Client: What is the target, and where is its site?

Consultant: It is the bacterial Death-on-curing protein. The site spans helices, strands and loops, with hydrophobic patches and acidic residues.

Client: Here is the target: MSDAPSKSQLLIYQNEDGSIKIDVRFENETVWLTQPLIAELFQTSVPNVSMHLKNIFEEGELVPEATVKDFLTVRQEGARQVSRRLEYYNLDAIISVG

And the starting minibinder: DEEEREERRAIKKKVKEVLKIIIRLIQRGNYSDEDVEEVRRLYEEIASSPGFSEKYKRLFSLLIDALREQQ

Modelled complex:
């Protein structure tokens, strides 16, 4: 809503345990997810996702500058709205982790 | 082993291509039930391919569900 330079969508992912809100951003004909969301999607841990991304970048499979982007994210934390700068990873990174 | 590496590259490329089609539809917002069915068929074809990872299933499900719910 207030993320003017990109079209962000909050998608509801529903599994057997209930619904999980996933902050998905669509920009430049790609999708952007944070590491925790990638971990949730692939049913693994954030350290596991981080390890794969590190290996991918060290091996030169992907270039971080073209794959990682910071987005300002407004989140409701308790009674407050809080703006946080989070790192998002594009489709190429998401697929390479998978 | 070079052939195995090439197969994984090929399946990732196809996965990316189909996912990009879905993302374009989501961003454009002007699509039909036929477009959603074509995407589902493309997904099913790729999902039966050797080397397809189960992890991609959840990503495709997320985005295809987004298409259906956006309508």
């Amino acid at each position: 809503m207030s993320d003017a330079p990109s079209k962000s969508q909050l998608l509801i992912y529903q599994n057997e345990d209930g619904s999980i809100k996933i902050d998905v951003r669509f920009e430049n004909e790609t999708v952007w997810l944070t590491q925790p969301l990638i971990a949730e999607l692939f049913q693994t841990s954030v350290p596991n996702v981080s390890m794969h991304l590190k290996n991918i970048f060290e091996e030169g499979e992907l270039v971080p500058e073209a794959t990682v982007k910071d987005f300002l994210t407004v989140r409701q934390e308790g009674a407050r709205q809080v703006s946080r700068r989070l790192e998002y990873y594009n489709l190429d990174a998401i697929i390479s982790v998978g | 082993d070079e052939e195995e590496r090439e197969e994984r590259r090929a399946i990732k490329k196809k996965v990316k291509e189909v996912l990009k089609i879905i993302i374009r539809l989501i961003q454009r917002g002007n699509y039909s039930d036929e477009d959603v069915e074509e995407v589902r068929r493309l997904y099913e074809e790729i999902a039966s391919s050797p080397g397809f990872s189960e992890k991609y299933k959840r990503l495709f499900s997320l985005l295809i569900d987004a298409l259906r719910e956006q309508q």

Consultant: All structures and binding outcomes here are computed, not measured. Mutations are in the binder, and each mutant is compared with the incumbent, the best design so far.

Client: What about K12A, in helix 1? The lysine rests against target I95.

Consultant: Predicted affinity holds steady. Alanine only grazes I95 and binder V15 loses it, so these contacts seem dispensable.

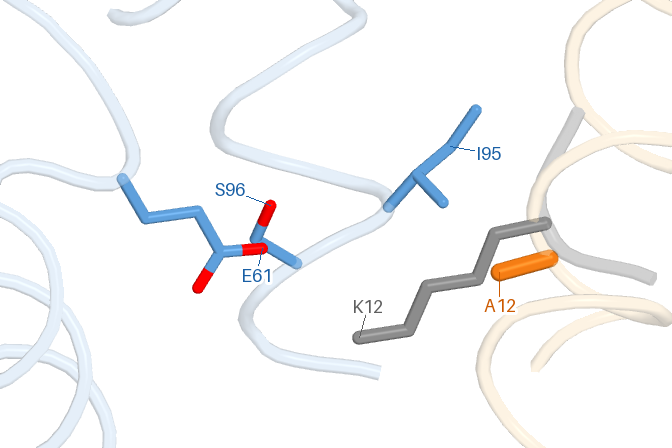
K12A near target E61, I95 and S96, with the old side chain gray, the new orange and target residues blue. Only one of the repeated predictions is pictured each time, with dashes for its possible hydrogen bonds; the description keeps to bonds found in a majority of the models.

Client: And R24Q? This helix 1 arginine forms a salt bridge with target E29.

Consultant: The two tie by the score. Glutamine makes no lasting target contact, suggesting the bridge adds little.

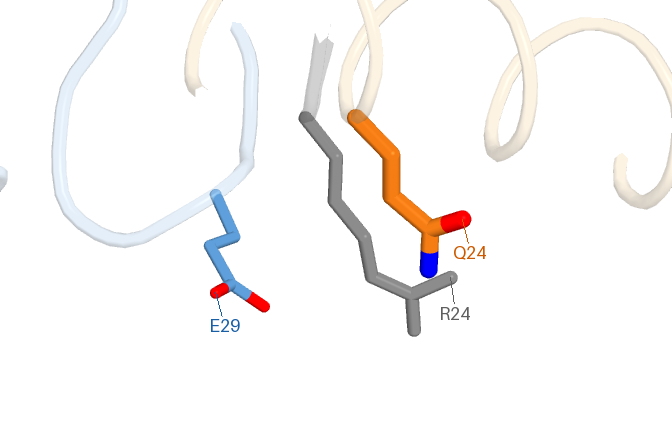
R24Q beside target E29.

Client: In helix 3, L59 leans on target L41. What does L59K do?

Consultant: It brings a large predicted loss. No reliable binding pose emerges, plausibly because burying a charge against hydrophobic surface is costly.

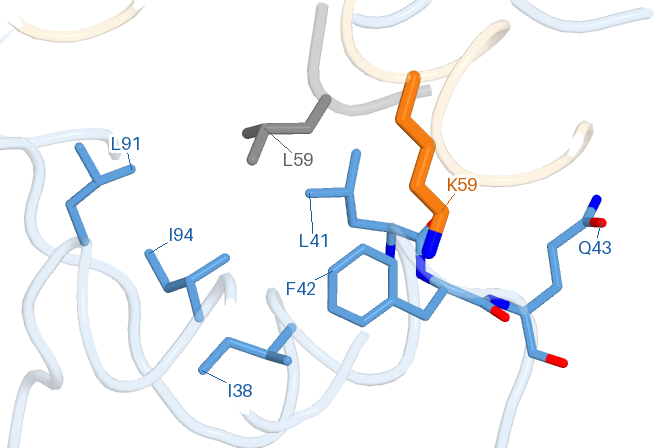
L59K laid onto the earlier design's pose, near target L41, F42 and I94.

Client: How about L62Q, where the helix 3 leucine touches target L11?

Consultant: It underperforms in silico. Glutamine meets target I12 and Y13 and hydrogen-bonds to the Y13 backbone, which apparently cannot replace the hydrophobic contact.

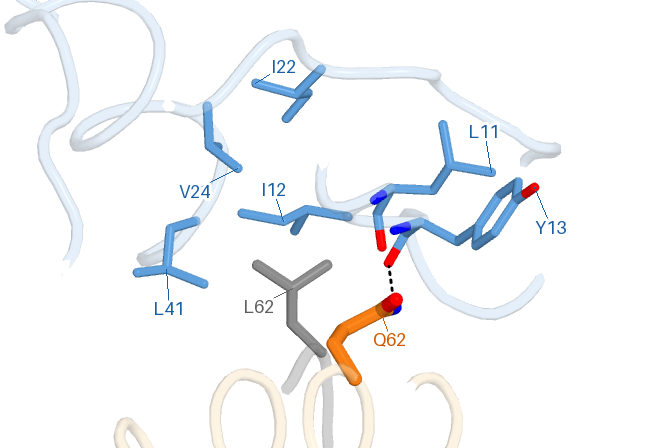
L62Q with target L11, I12 and Y13.

Client: I23, in helix 1, sits against target F26, E29, T30 and V31. What of I23F?

Consultant: Predicted affinity falls. The ring contacts F26, V31 and L91, but the binder shifts, losing hydrogen bonds from its Q27 and R58. Phenylalanine is probably too bulky here.

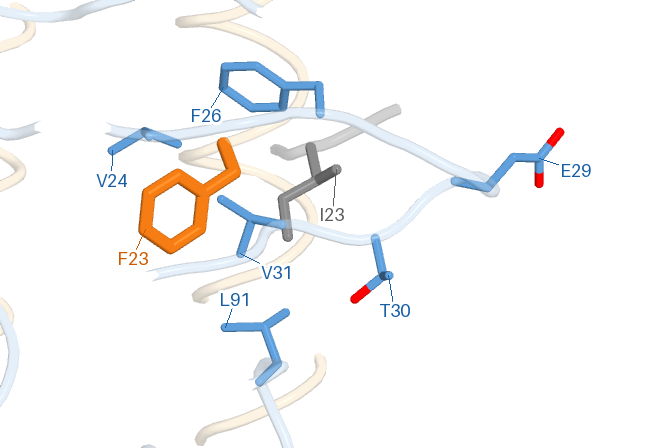
I23F among target F26, V31 and L91.

Client: And L19I? This helix 1 leucine touches target L91 and I95.

Consultant: It is level by the score. Isoleucine keeps only L91, which binder K20 now also reaches. A similarly sized hydrophobe seems sufficient.

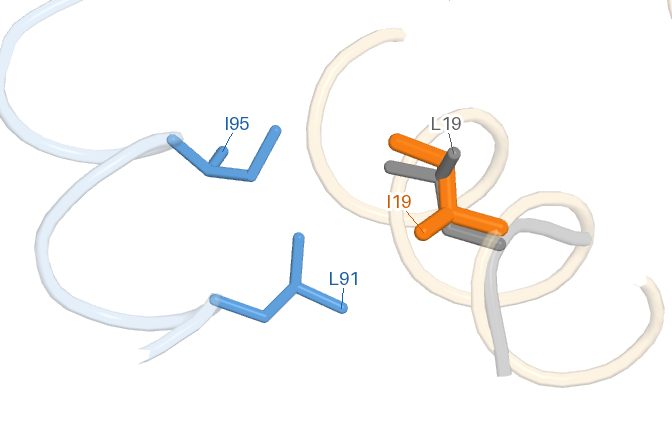
L19I beside target L91 and I95.

Client: What if that leucine between L91 and I95 turns polar, with L19Q?

Consultant: That is expected to be a weaker binder. Glutamine also keeps only L91, and binder Y56 and R58 lose hydrogen bonds. Since isoleucine is tolerated without I95, polarity is the likelier problem.

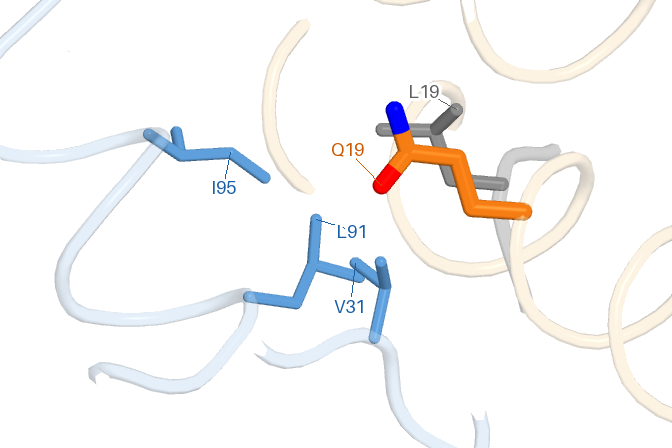
L19Q near target V31, L91 and I95.

Client: What about R58L? The helix 3 arginine touches target Y13, L41 and Q43, hydrogen-bonding to Y13.

Consultant: There is no predicted gain or loss. Leucine still lies against Y13 and L41, so packing may matter more than charge or the hydrogen bond.

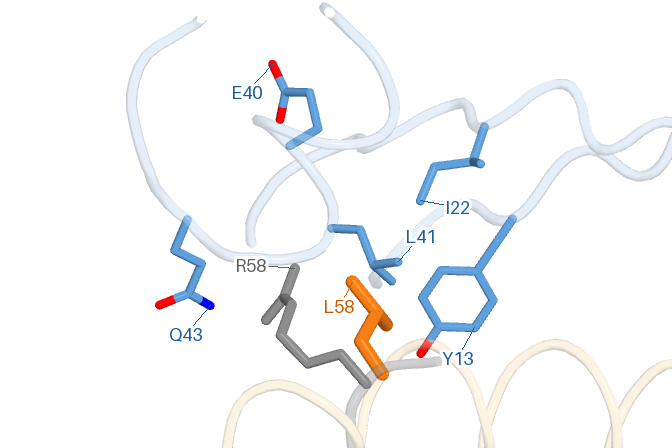
R58L with target Y13, L41 and Q43.

Client: D35, in helix 2, has no persistent target contact. Does D35E matter?

Consultant: It performs about the same in silico. Glutamate keeps the charge and also stays clear of the target. The starting design remains the incumbent.

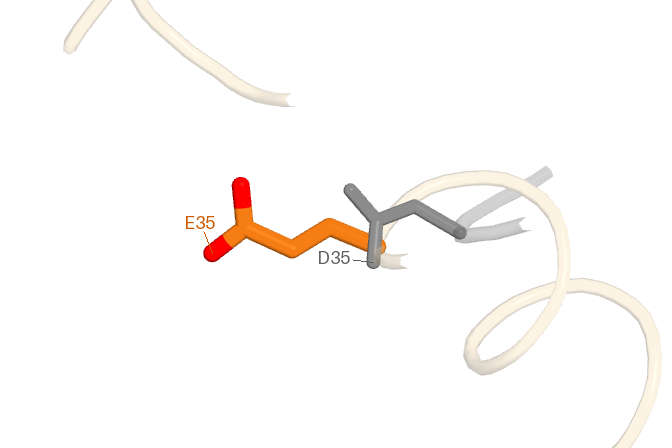
D35E, with no target residue close enough to draw.

Client: And I46V, at another helix 2 position without a lasting target contact?

Consultant: It is superior by the score and becomes the incumbent. Valine stays off the target too, but binder L59 gains target I94, while binder Y56 loses its hydrogen bond to the I95 backbone. The smaller side chain may let the helices settle differently, though the contacts leave the cause uncertain.

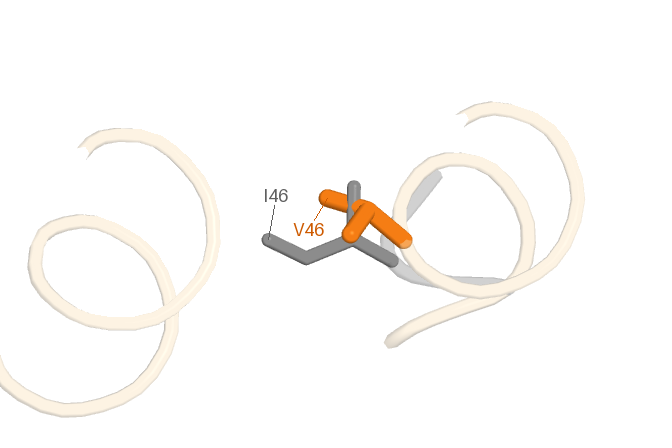
I46V, with no target residue near enough to show.

Client: Q27, in helix 1, touches target F26 and hydrogen-bonds to the E29 backbone. How does Q27M fare?

Consultant: Predicted affinity is essentially unchanged. Methionine lies against F26 and E27, perhaps offsetting the lost hydrogen bond with packing.

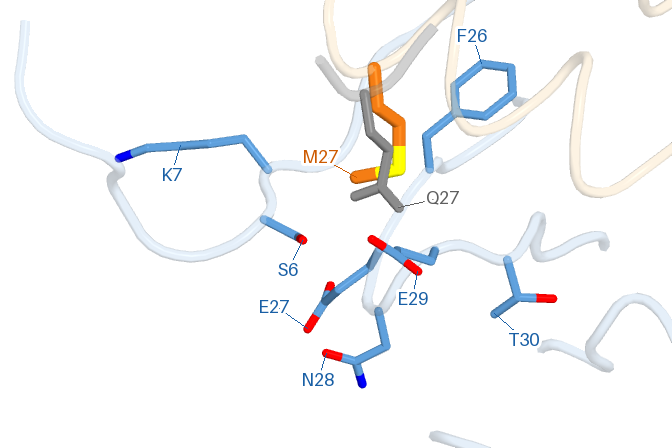
Q27M near target F26, E27 and E29.

Client: In this incumbent, L62 contacts target L11, Y13, V24 and L41. What about L62F?

Consultant: It matches the incumbent in silico. Phenylalanine meets V24, L33 and L41, so this hydrophobic patch apparently has room for a ring.

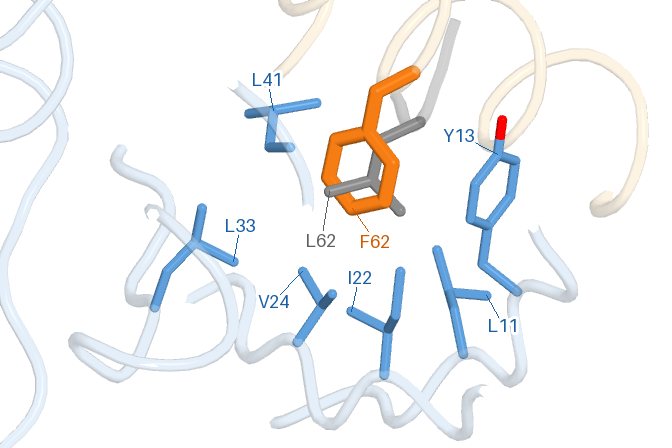
L62F among target V24, L33 and L41.

Client: And L62Y, replacing the same leucine on that patch?

Consultant: It is far inferior by the score. Tyrosine touches target Y13, I22 and L41, with a backbone hydrogen bond to Y13, and the binder shifts. Only a hydroxyl separates it from phenylalanine, so, as with glutamine, a polar group seems unwelcome.

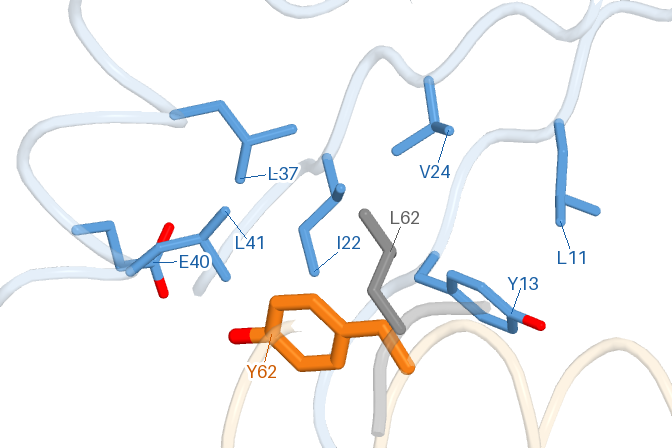
L62Y with target Y13, I22 and L41.

Client: K55, in helix 3, rests on target F42 and G98. What does K55N do?

Consultant: It outperforms in silico, making I46V/K55N the incumbent. Asparagine keeps both contacts, and neighboring binder Y56 regains its hydrogen bond to the I95 backbone. A shorter, uncharged side chain may sit more easily beside the F42 ring.

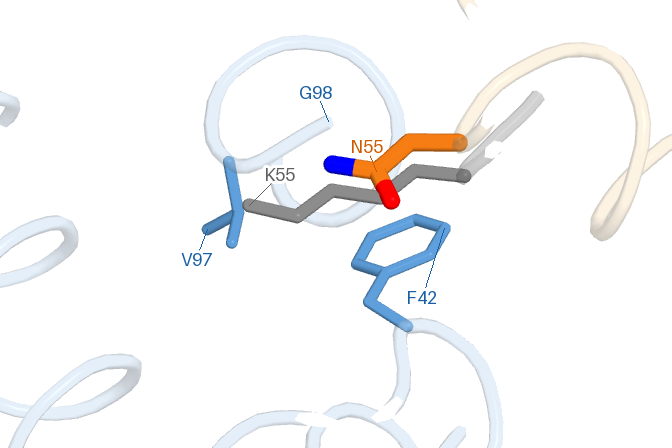
K55N near target F42, V97 and G98.

Client: How about L19F, where leucine still contacts target L91 and I95?

Consultant: The result is a predicted loss. Phenylalanine keeps both partners, but binder K12 loses a salt bridge to target E61 that the incumbent has. Together with isoleucine and glutamine, this suggests that size matters here as well as hydrophobicity.

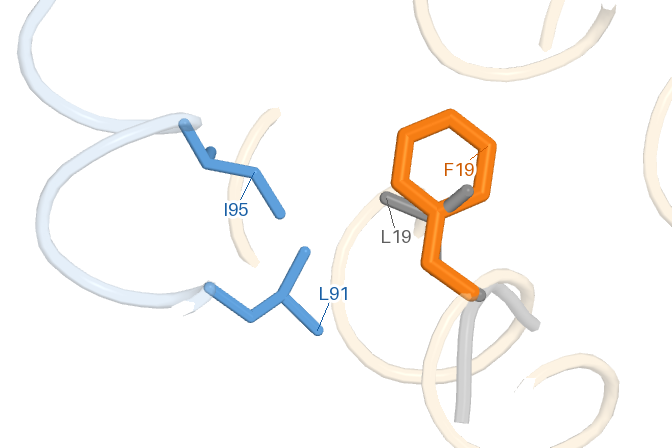
L19F beside target L91 and I95.

Client: What about Q27M on this incumbent? Glutamine still touches target F26 and bonds to the E29 backbone.

Consultant: Again it is expected to bind about as strongly. Methionine meets F26 and E27 as before, so the hydrogen bond looks replaceable in both backgrounds.

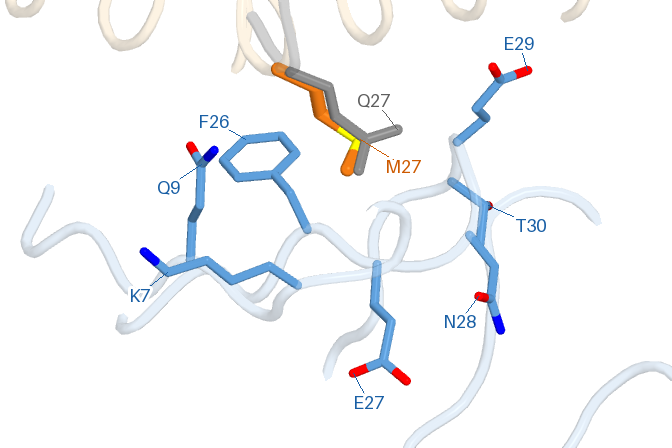
Q27M with target F26, E27 and E29.

Client: And Q70N? This helix 3 glutamine only brushes target Q9.

Consultant: Predicted affinity stays about level. Asparagine hydrogen-bonds to Q9, but a bond so near the binder's end is probably exposed to water and worth little.

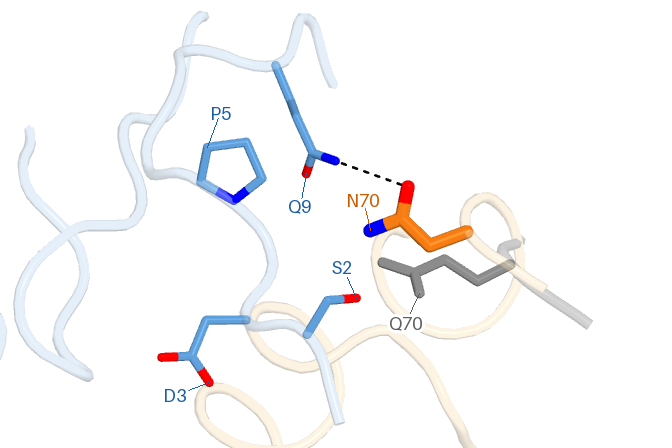
Q70N near target P5 and Q9.

Client: Which design is best overall?

Consultant: I46V/K55N, which is expected to be a much stronger binder than the start and has a confidently modeled interface. Its sequence is: DEEEREERRAIKKKVKEVLKIIIRLIQRGNYSDEDVEEVRRLYEEVASSPGFSENYKRLFSLLIDALREQQ

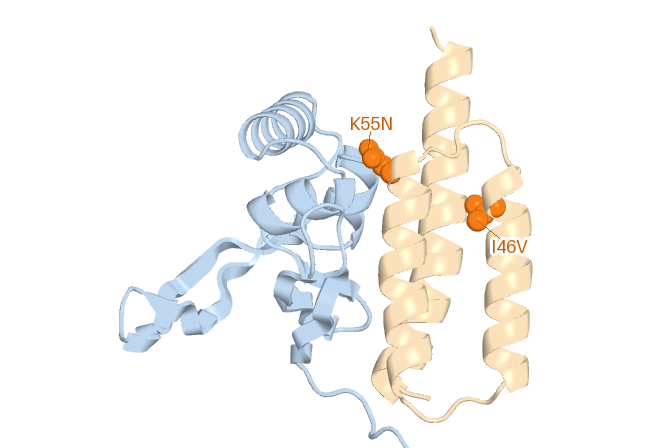
The final complex, with the target pale blue, the binder pale orange and the changed side chains, I46V/K55N, as orange spheres.

Client: What does this target want from a binder?

Consultant: The predictions favor hydrophobic side chains of the right size on helices 1 and 3. Binder position 19 suits leucine or isoleucine against target L91, and 23 suits isoleucine against F26 and V31. Position 59 suits leucine against L41 and I94, and 62 takes leucine or phenylalanine near L41. Binder Y56 on target I95 and L63 on F26 also contribute contacts, though neither is varied here.

Asparagine is favored over lysine at 55, beside target F42, and valine over isoleucine at 46, away from the interface. The polar contacts at binder 12, 24, 27, 58 and 70 appear flexible. The predictions argue against phenylalanine at 19 or 23, lysine at 59, glutamine at 19 or 62, and tyrosine at 62, even where a new hydrogen bond forms.